# Side-chain swaps in a minibinder against an iris polygalacturonase inhibitor-like protein

The target, a polygalacturonase inhibitor-like sequence from Iris pallida: MLTGTIPSTLFSKLRKGLLADLDLSENRLTGAIPKSFGSVAFSNVNLQDNKLTGDASFLFGKSKPAFQILLARNNLSFDLTNVEYSVKYLETLDLSHNEIYGSINEQITEASLDLSQNGSFDVSYNKLCGKIPRGGKFTPTEPDYFTHNKCLCGKPLPPCK

The starting minibinder, of 63 residues: GPSIYIIDKSGFDSLDPDKFKSEENEKKAFLLLVDLAVKNGGELSEKQKKDFLKEAKKIAKEN

Predicted structure:
């Protein structure tokens, strides 16, 4: 069981053009995800099941190469509203069981997450509000991936009022 | 346990994206590289790079 914080210099020697595949899941890590990770080209980021806090918005973006981002069961807290998702590579996103707030960006309907195929998206157990986007490849059918939020609405949840 | 792999994607970057029949095929080739690199500790031998390129060119032509 790893303890303590994630060093901000963990990937300081990563040469441009290389990818990082990171799994630090199921430990006792505390503190913030280093903001320096926003400049790392991850293929996979698995930090789930830790005690991490603060922001993770810098792991996302339309051009990010990560196909899997797993952050579930931490103490993360940041505004998801303006987060944009990979248009080409992202397949699996699990943000469940955190303190994430704001809304799900409509841009997700233009992203690579294909919920009719192998795509997976879970934001359950957070503090999110707003209408769940629907369009393109983003066609959520399972309410369990959206429940236990502050005020999310729209299919697969009950309609917005 | 914890794992960190550093992946050299230069083999994939050398492929002509216009030779792929679809974006799905291009993504499949990318994921093949990532999977092979992870299984081999992040780096590929010269033989493994040649084998990847051969397989990626097959993937590029898939329907």
């Amino acid at each position: 069981m790893l303890t303590g914080t994630i060093p901000s210099t963990l990937f300081s020697k990563l040469r441009k053009g290389l990818l990082a595949d990171l799994d630090l899941s199921e430990n006792r890590l505390t503190g913030a995800i280093p903001k320096s990770f926003g400049s790392v080209a991850f293929s996979n980021v698995n930090l789930q099941d830790n005690k991490l806090t603060g922001d993770a918005s810098f792991l996302f973006g339309k051009s990010k190469p990560a196909f899997q981002i797993l952050l579930a069961r931490n103490n993360l807290s940041f505004d998801l509203t303006n987060v944009e998702y990979s248009v080409k590579y992202l397949e699996t996103l699990d943000l469940s069981h955190n303190e994430i707030y704001g809304s799900i960006n409509e841009q997700i309907t233009e992203a690579s997450l294909d919920l009719s195929q192998n795509g997976s998206f879970d934001v359950s157990y957070n503090k999110l509000c707003g209408k769940i986007p629907r369009g393109g490849k983003f066609t959520p059918t399972e309410p369990d991936y959206f429940t236990h939020n502050k005020c999310l609405c729209g299919k697969p949840l009950p309609p917005c009022k | 346990g914890p794992s960190i792999y550093i992946i050299d994607k230069s083999g994939f970057d050398s492929l002509d994206p216009d030779k792929f029949k679809s974006e799905e095929n291009e993504k499949k080739a990318f994921l093949l590289l990532v999977d092979l690199a992870v299984k081999n500790g992040g780096e590929l031998s010269e033989k493994q790079k040649k084998d990847f390129l051969k397989e990626a060119k097959k993937i590029a032509k898939e329907n």

The binder's first strand pairs with the target strand running from Leu18 to Asp23, while its second helix lies across target Phe67 and Tyr89. All structures and binding outcomes here are computed predictions, not measurements. Each step alters the best design so far.

## Phenylalanine in place of Ile7

Binder Ile7 rests on target Leu19, and their backbones hydrogen-bond. The predicted consequence for complex formation is a loss. No reliable pose emerges; the ring may be too bulky for the paired strands.

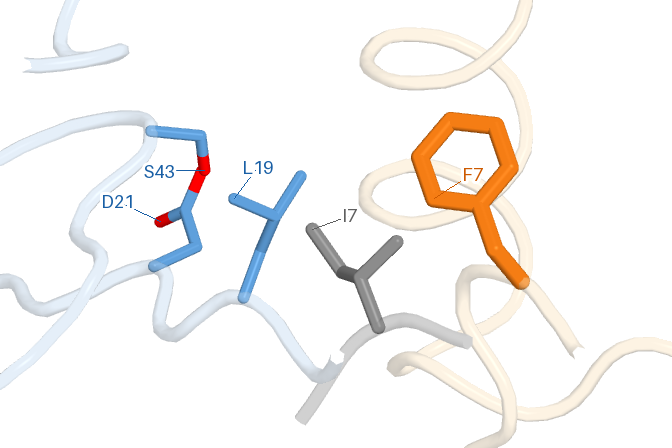
Phenylalanine (orange) in place of Ile7 (gray), overlaid on the earlier pose, with target Leu19, Asp21 and Ser43 (blue). In every panel, a dashed line is a polar contact in that particular model; the text counts only contacts that most of the models share.

## Glycine in place of Glu26

Binder Glu26 forms a salt bridge with target Lys88. The swap yields a binder expected to grip less firmly. Its placement is uncertain, perhaps because glycine removes the charge and loosens the helix.

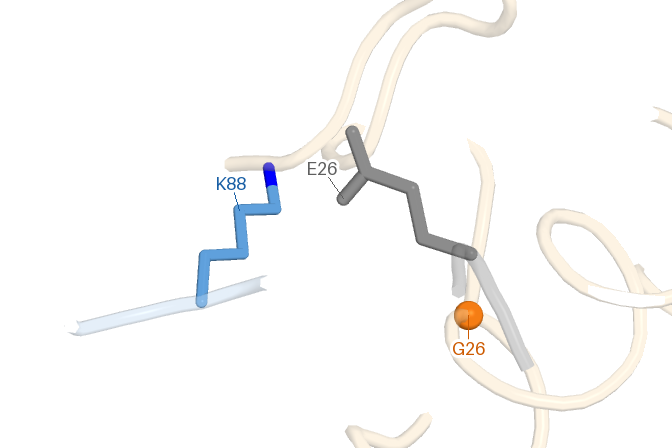
Glycine in place of Glu26, overlaid on the earlier pose near target Lys88.

## Tyrosine in place of Glu26, isoleucine in place of Val38

Binder Glu26 pairs with target Lys88, and Val38 touches target Asp21. This is likely a poorer binder than the best design so far. Without a dependable pose, the two swaps' effects remain unexplained.

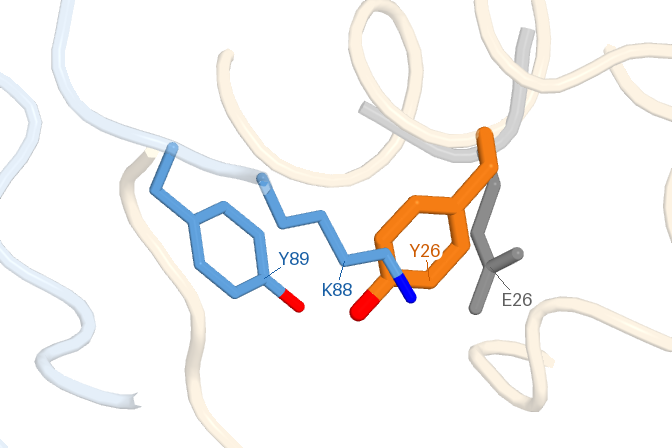
Tyrosine in place of Glu26, overlaid on the earlier pose near target Lys88 and Tyr89.

## Tryptophan in place of Lys27

Binder Lys27 lies against target Tyr89 and forms a salt bridge with Glu91. Modelled binding suffers a loss. No pose is convincing, possibly because a bulky neutral ring cannot replace that charge pair.

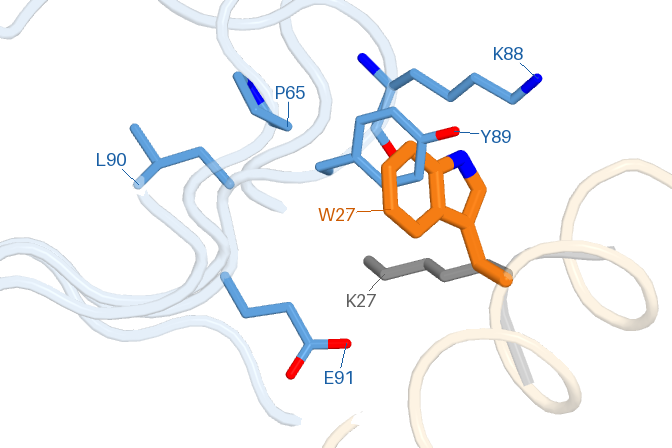
Tryptophan in place of Lys27, overlaid on the earlier pose near target Tyr89 and Glu91.

## Glutamate in place of Lys19

Lys19, in a binder loop, makes no lasting target contact. The variant is predicted to grip more firmly and is carried forward. Glu19 also stays off the target, but binder Lys27 gains a hydrogen bond to the target's Ser112 backbone, Phe30 reaches target Pro65, and Glu24 nears the like-charged target Asp114. The benefit is presumably indirect.

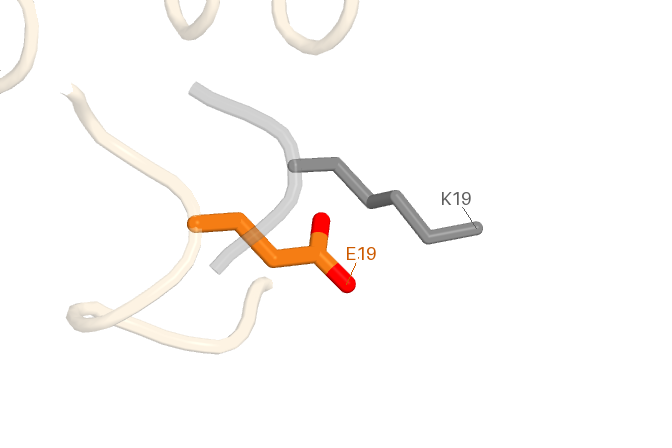
Glutamate in place of Lys19, with no target residue nearby.

## Valine in place of Ile7, aspartate in place of Glu26

The original residues contact target Leu19 and Lys88, respectively. Shortening both likely makes a far poorer binder. It has no trustworthy pose, which suggests that reach matters at one or both positions.

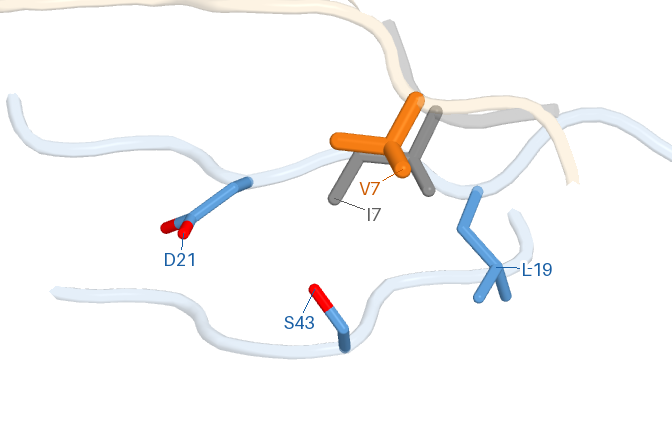
Valine in place of Ile7, with target Leu19, Asp21 and Ser43.

## Valine in place of Phe12, alanine in place of Phe30

Both binder rings touch target Tyr89, and Phe30 also meets target Leu19 and Pro65. The computed consequence is a large loss. The binder cannot be placed reliably, plausibly for want of aromatic packing.

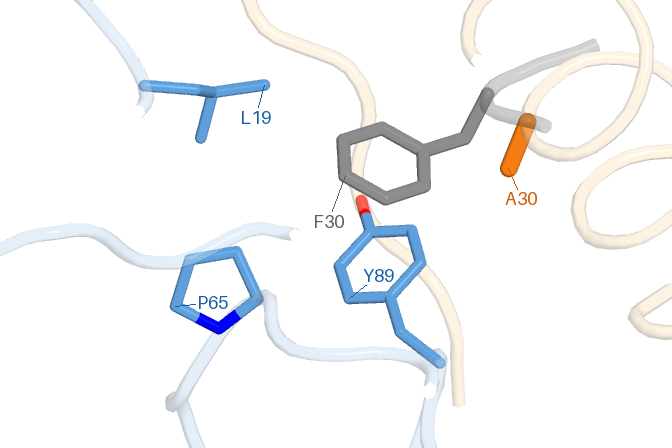
Alanine in place of Phe30, overlaid on the earlier pose near target Leu19, Pro65 and Tyr89.

## Alanine in place of Ile6, phenylalanine in place of Leu31

Binder Ile6 sits among target Phe11, Leu14, Leu18 and Ala20; Leu31 touches target Phe67. The predicted grip is far weaker. No clear pose remains, and either an emptied hydrophobic patch or crowding could be responsible.

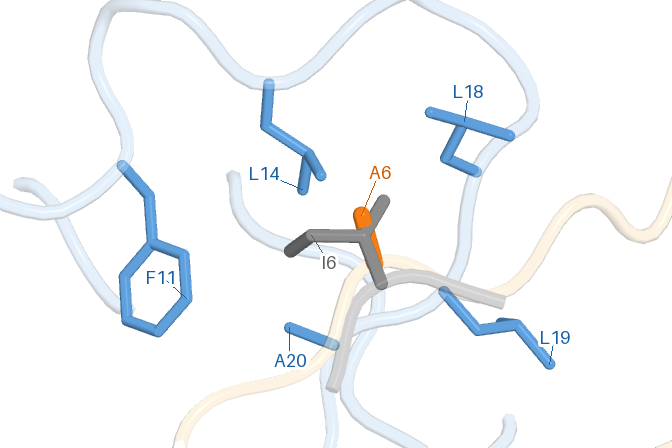
Alanine in place of Ile6, with target Phe11, Leu14, Leu18 and Ala20.

## Arginine in place of Leu31

Binder Leu31 leans on target Phe67. The variant is likely on par with the best design so far and is not kept. Arginine retains that contact and adds a salt bridge to target Glu91, perhaps offset by binder Lys27 losing its bond to target Ser112.

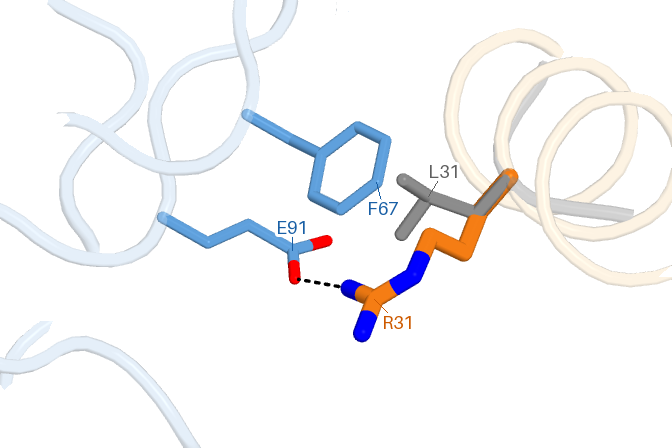
Arginine in place of Leu31, with target Phe67 and Glu91.

## Arginine in place of Leu31, phenylalanine in place of Leu33

On the binder's second helix, Leu31 meets target Phe67, while Leu33 has no stable target partner. The prediction is a large gain, and both swaps are kept. Arg31 again bridges to target Glu91, and binder Glu26 settles against target Tyr89, though some packing elsewhere lapses. Since arginine alone changes little, Phe33 makes the difference in this pairing. It lacks steady target contact, so it may act by supporting the helix.

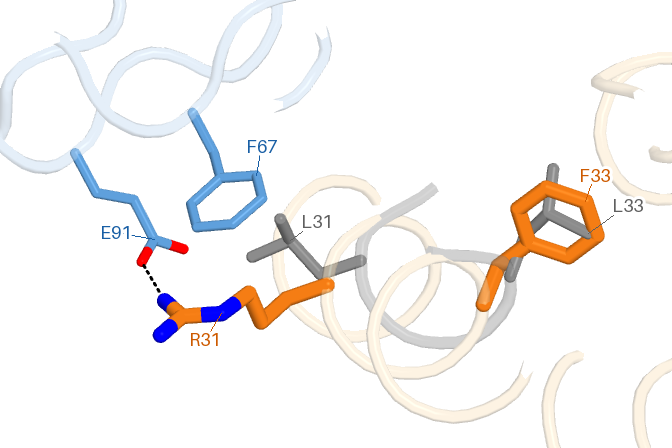
Arginine in place of Leu31 and phenylalanine in place of Leu33, with target Phe67 and Glu91.

## Glutamate in place of Ser10, alanine in place of Val38

Binder Ser10 has no persistent target contact; Val38 rests on target Asp21. The resulting binder is expected to hold far less firmly. Glu10 finds no partner, Ala38 only grazes Asp21, and a salt bridge from binder Glu23 to target Lys137 disappears. Reduced packing may contribute, but neither swap is isolated.

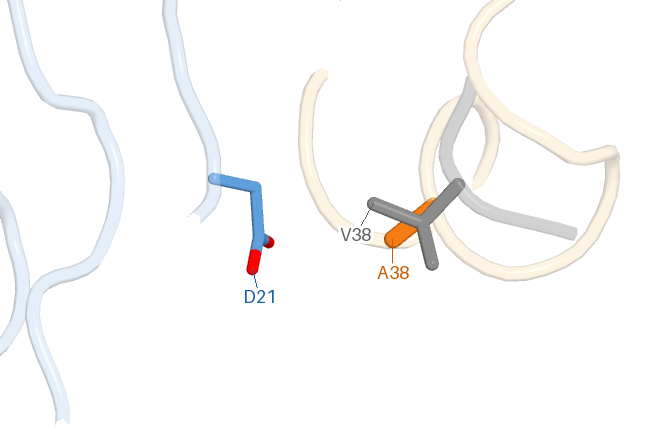
Alanine in place of Val38, with target Asp21.

## Glutamine in place of Glu26, phenylalanine in place of Lys27

Both binder residues touch target Tyr89, and Lys27 bonds to the target's Ser112 backbone. This is likely a much poorer binder. Gln26 disengages, while Phe27 meets target Phe67, Tyr89 and Glu91. Ring packing apparently cannot make up for the lost interactions.

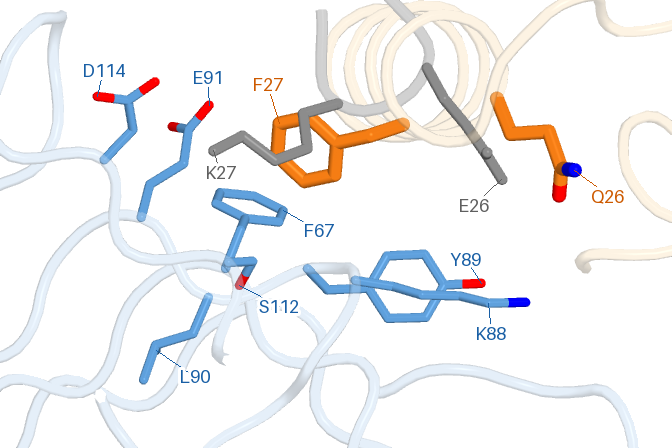
Glutamine in place of Glu26 and phenylalanine in place of Lys27, with target Phe67, Tyr89 and Glu91.

## Glutamate in place of Lys50

Lys50, on the binder's third helix, has no regular target contact. The modelled consequence is a loss. Glu50 has none either, and the mixed packing shifts elsewhere offer no clear explanation.

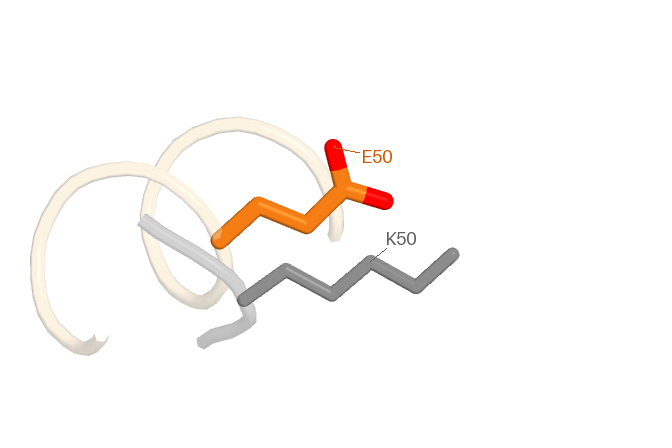
Glutamate in place of Lys50, with no target residue nearby.

## Valine in place of Gly11, lysine in place of Asp18

Neither binder residue, in the first helix and a loop respectively, steadily engages the target. The pair yields a firmer predicted grip and is carried forward. The contacts are unchanged and do not explain the gain.

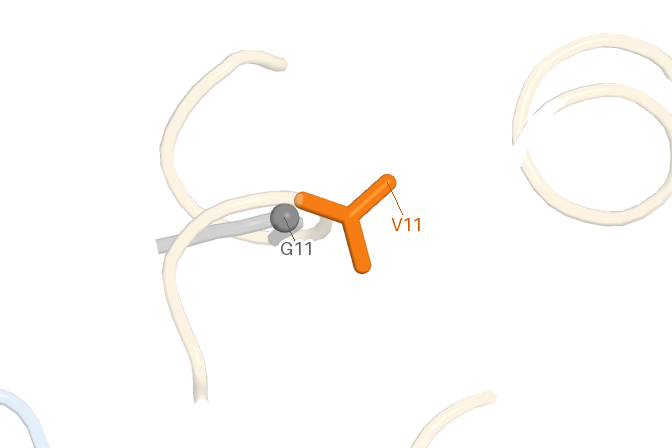
Valine in place of Gly11, with no target residue nearby.

## Arginine in place of Lys9, tryptophan in place of Phe30

Binder Lys9 shares a backbone hydrogen bond with target Gly17, touches Leu19 and approaches the like-charged Lys88. Binder Phe30 covers target Leu19, Pro65, Phe67 and Tyr89. The result is likely a better binder, and both swaps stay. Arg9 keeps only the Leu19 contact, while Trp30 leaves Phe67 and hydrogen-bonds to the Pro65 backbone. Binder Lys27 and Arg31 gain packing against target Glu91. The indole's new bond or reduced repulsion could each help.

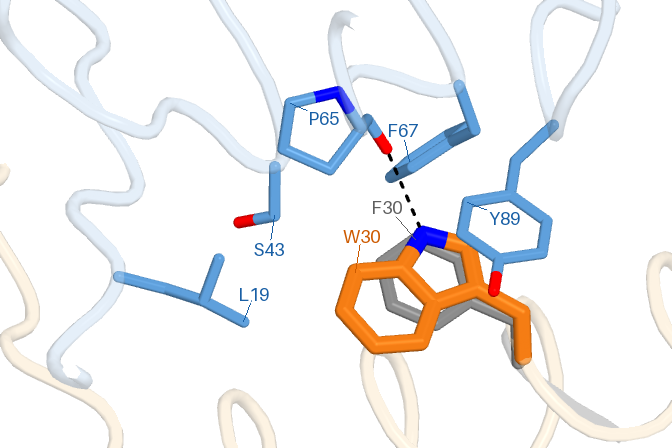
Tryptophan in place of Phe30, with target Leu19, Pro65, Phe67 and Tyr89.

## Glutamate in place of Arg31, leucine in place of Phe33

Binder Arg31 touches target Phe67 and pairs with Glu91; Phe33 just brushes target Leu19. Predicted complex formation shows a large loss. No credible pose results, possibly reflecting repulsion from Glu91, removal of the helpful Phe33, or both.

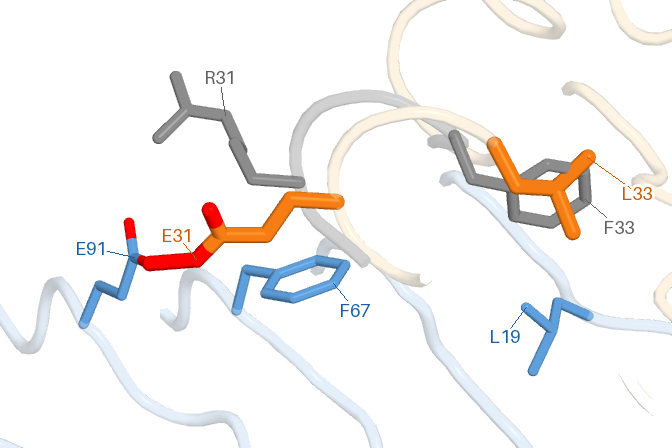
Glutamate in place of Arg31 and leucine in place of Phe33, with target Leu19, Phe67 and Glu91.

## Lysine in place of Ile6, asparagine in place of Arg9

Binder Ile6 nestles against target Leu14, Leu18 and Ala20, and Arg9 against target Leu19. The computed grip is far weaker. Asn9 keeps its contact, but Lys6 retains only Leu14, suggesting that charge suits this hydrophobic patch poorly.

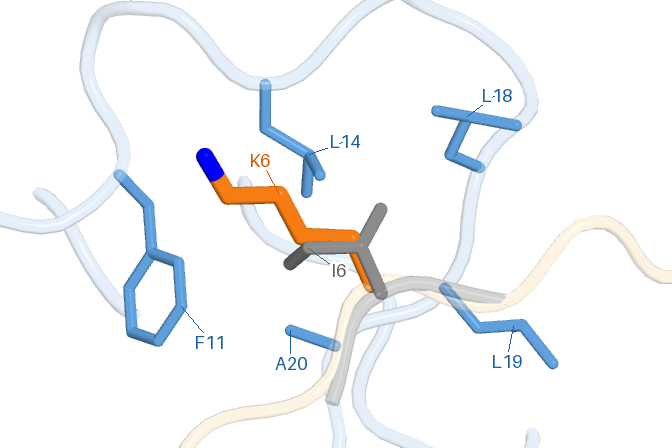
Lysine in place of Ile6, with target Leu14, Leu18 and Ala20.

## Glutamine in place of Tyr5, glycine in place of Arg9

Binder Tyr5 lies on target Asp21 and bonds to its backbone; Arg9 touches target Leu19. This is likely a poorer binder. Gln5 keeps the backbone bond and Gly9 forms one with target Gly17, but both lose their packing, which backbone pairing apparently cannot replace.

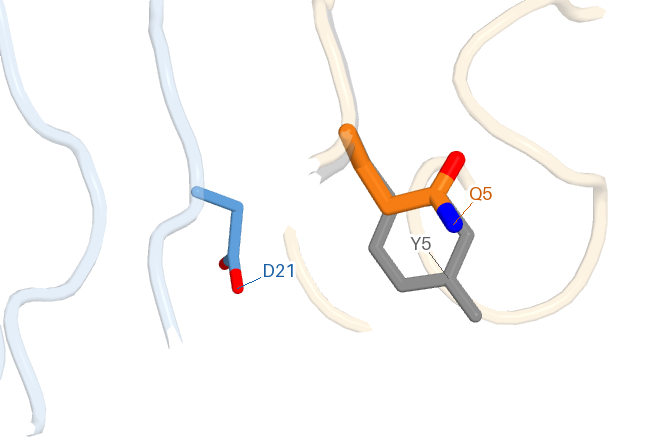
Glutamine in place of Tyr5, with target Asp21.

## Glutamate in place of Ser3, arginine in place of Lys27

Binder Ser3 pairs through its backbone with target Asp23; Lys27 contacts target Tyr89, Glu91 and Ser112. The expected consequence is a large loss. Glu3 keeps the pairing, while Arg27 moves its hydrogen bond from Ser112 to the target's Lys88 backbone and nears target Lys137. Like-charge repulsion at either position may be the cause.

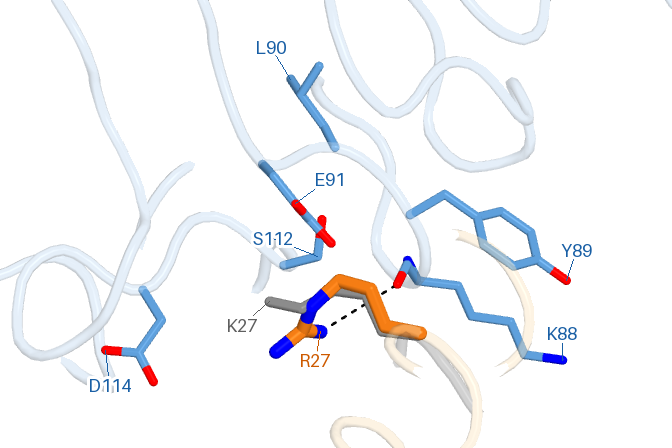
Arginine in place of Lys27, with target Lys88, Tyr89, Glu91 and Ser112.

## What the target asks of a binder

The best design overall: GPSIYIIDRSVFDSLDPKEFKSEENEKKAWRLFVDLAVKNGGELSEKQKKDFLKEAKKIAKEN

It carries Arg9, Val11, Lys18, Glu19, Trp30, Arg31 and Phe33, and is predicted to bind far better than the start.

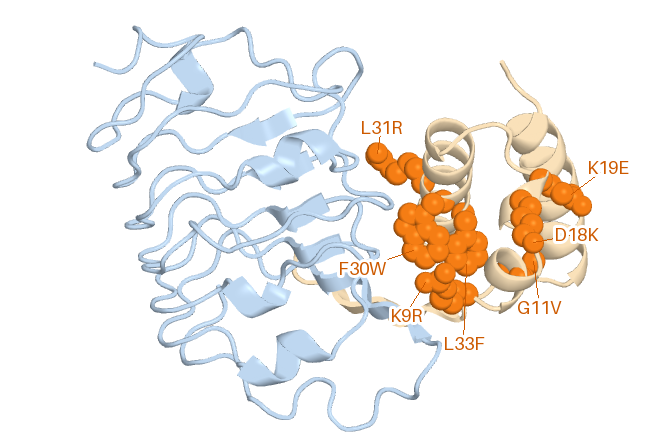
The final complex, with the target pale blue, the binder pale orange and changed side chains as orange spheres.

The predictions favor a binder strand paired with target Leu19, Asp21 and Asp23, with isoleucines at 4, 6 and 7 against hydrophobic residues and Tyr5 over Asp21. On the second helix they favor an aromatic residue at 30, glutamate at 26 beside target Tyr89, and Lys27 and Arg31 near target Glu91. Binder Val34 and Val38 complete this face. Positions with little direct contact also count, notably binder Glu19 and, alongside Arg31, Phe33.

The predictions disfavor phenylalanine at 7, glycine at 26, tryptophan at 27 and glutamate at 50. Less certainly, because the evidence comes from paired swaps, they also disfavor small or charged residues at 6, alanine at 30 or 38, other replacements at 26 or 27, and an acid at 31.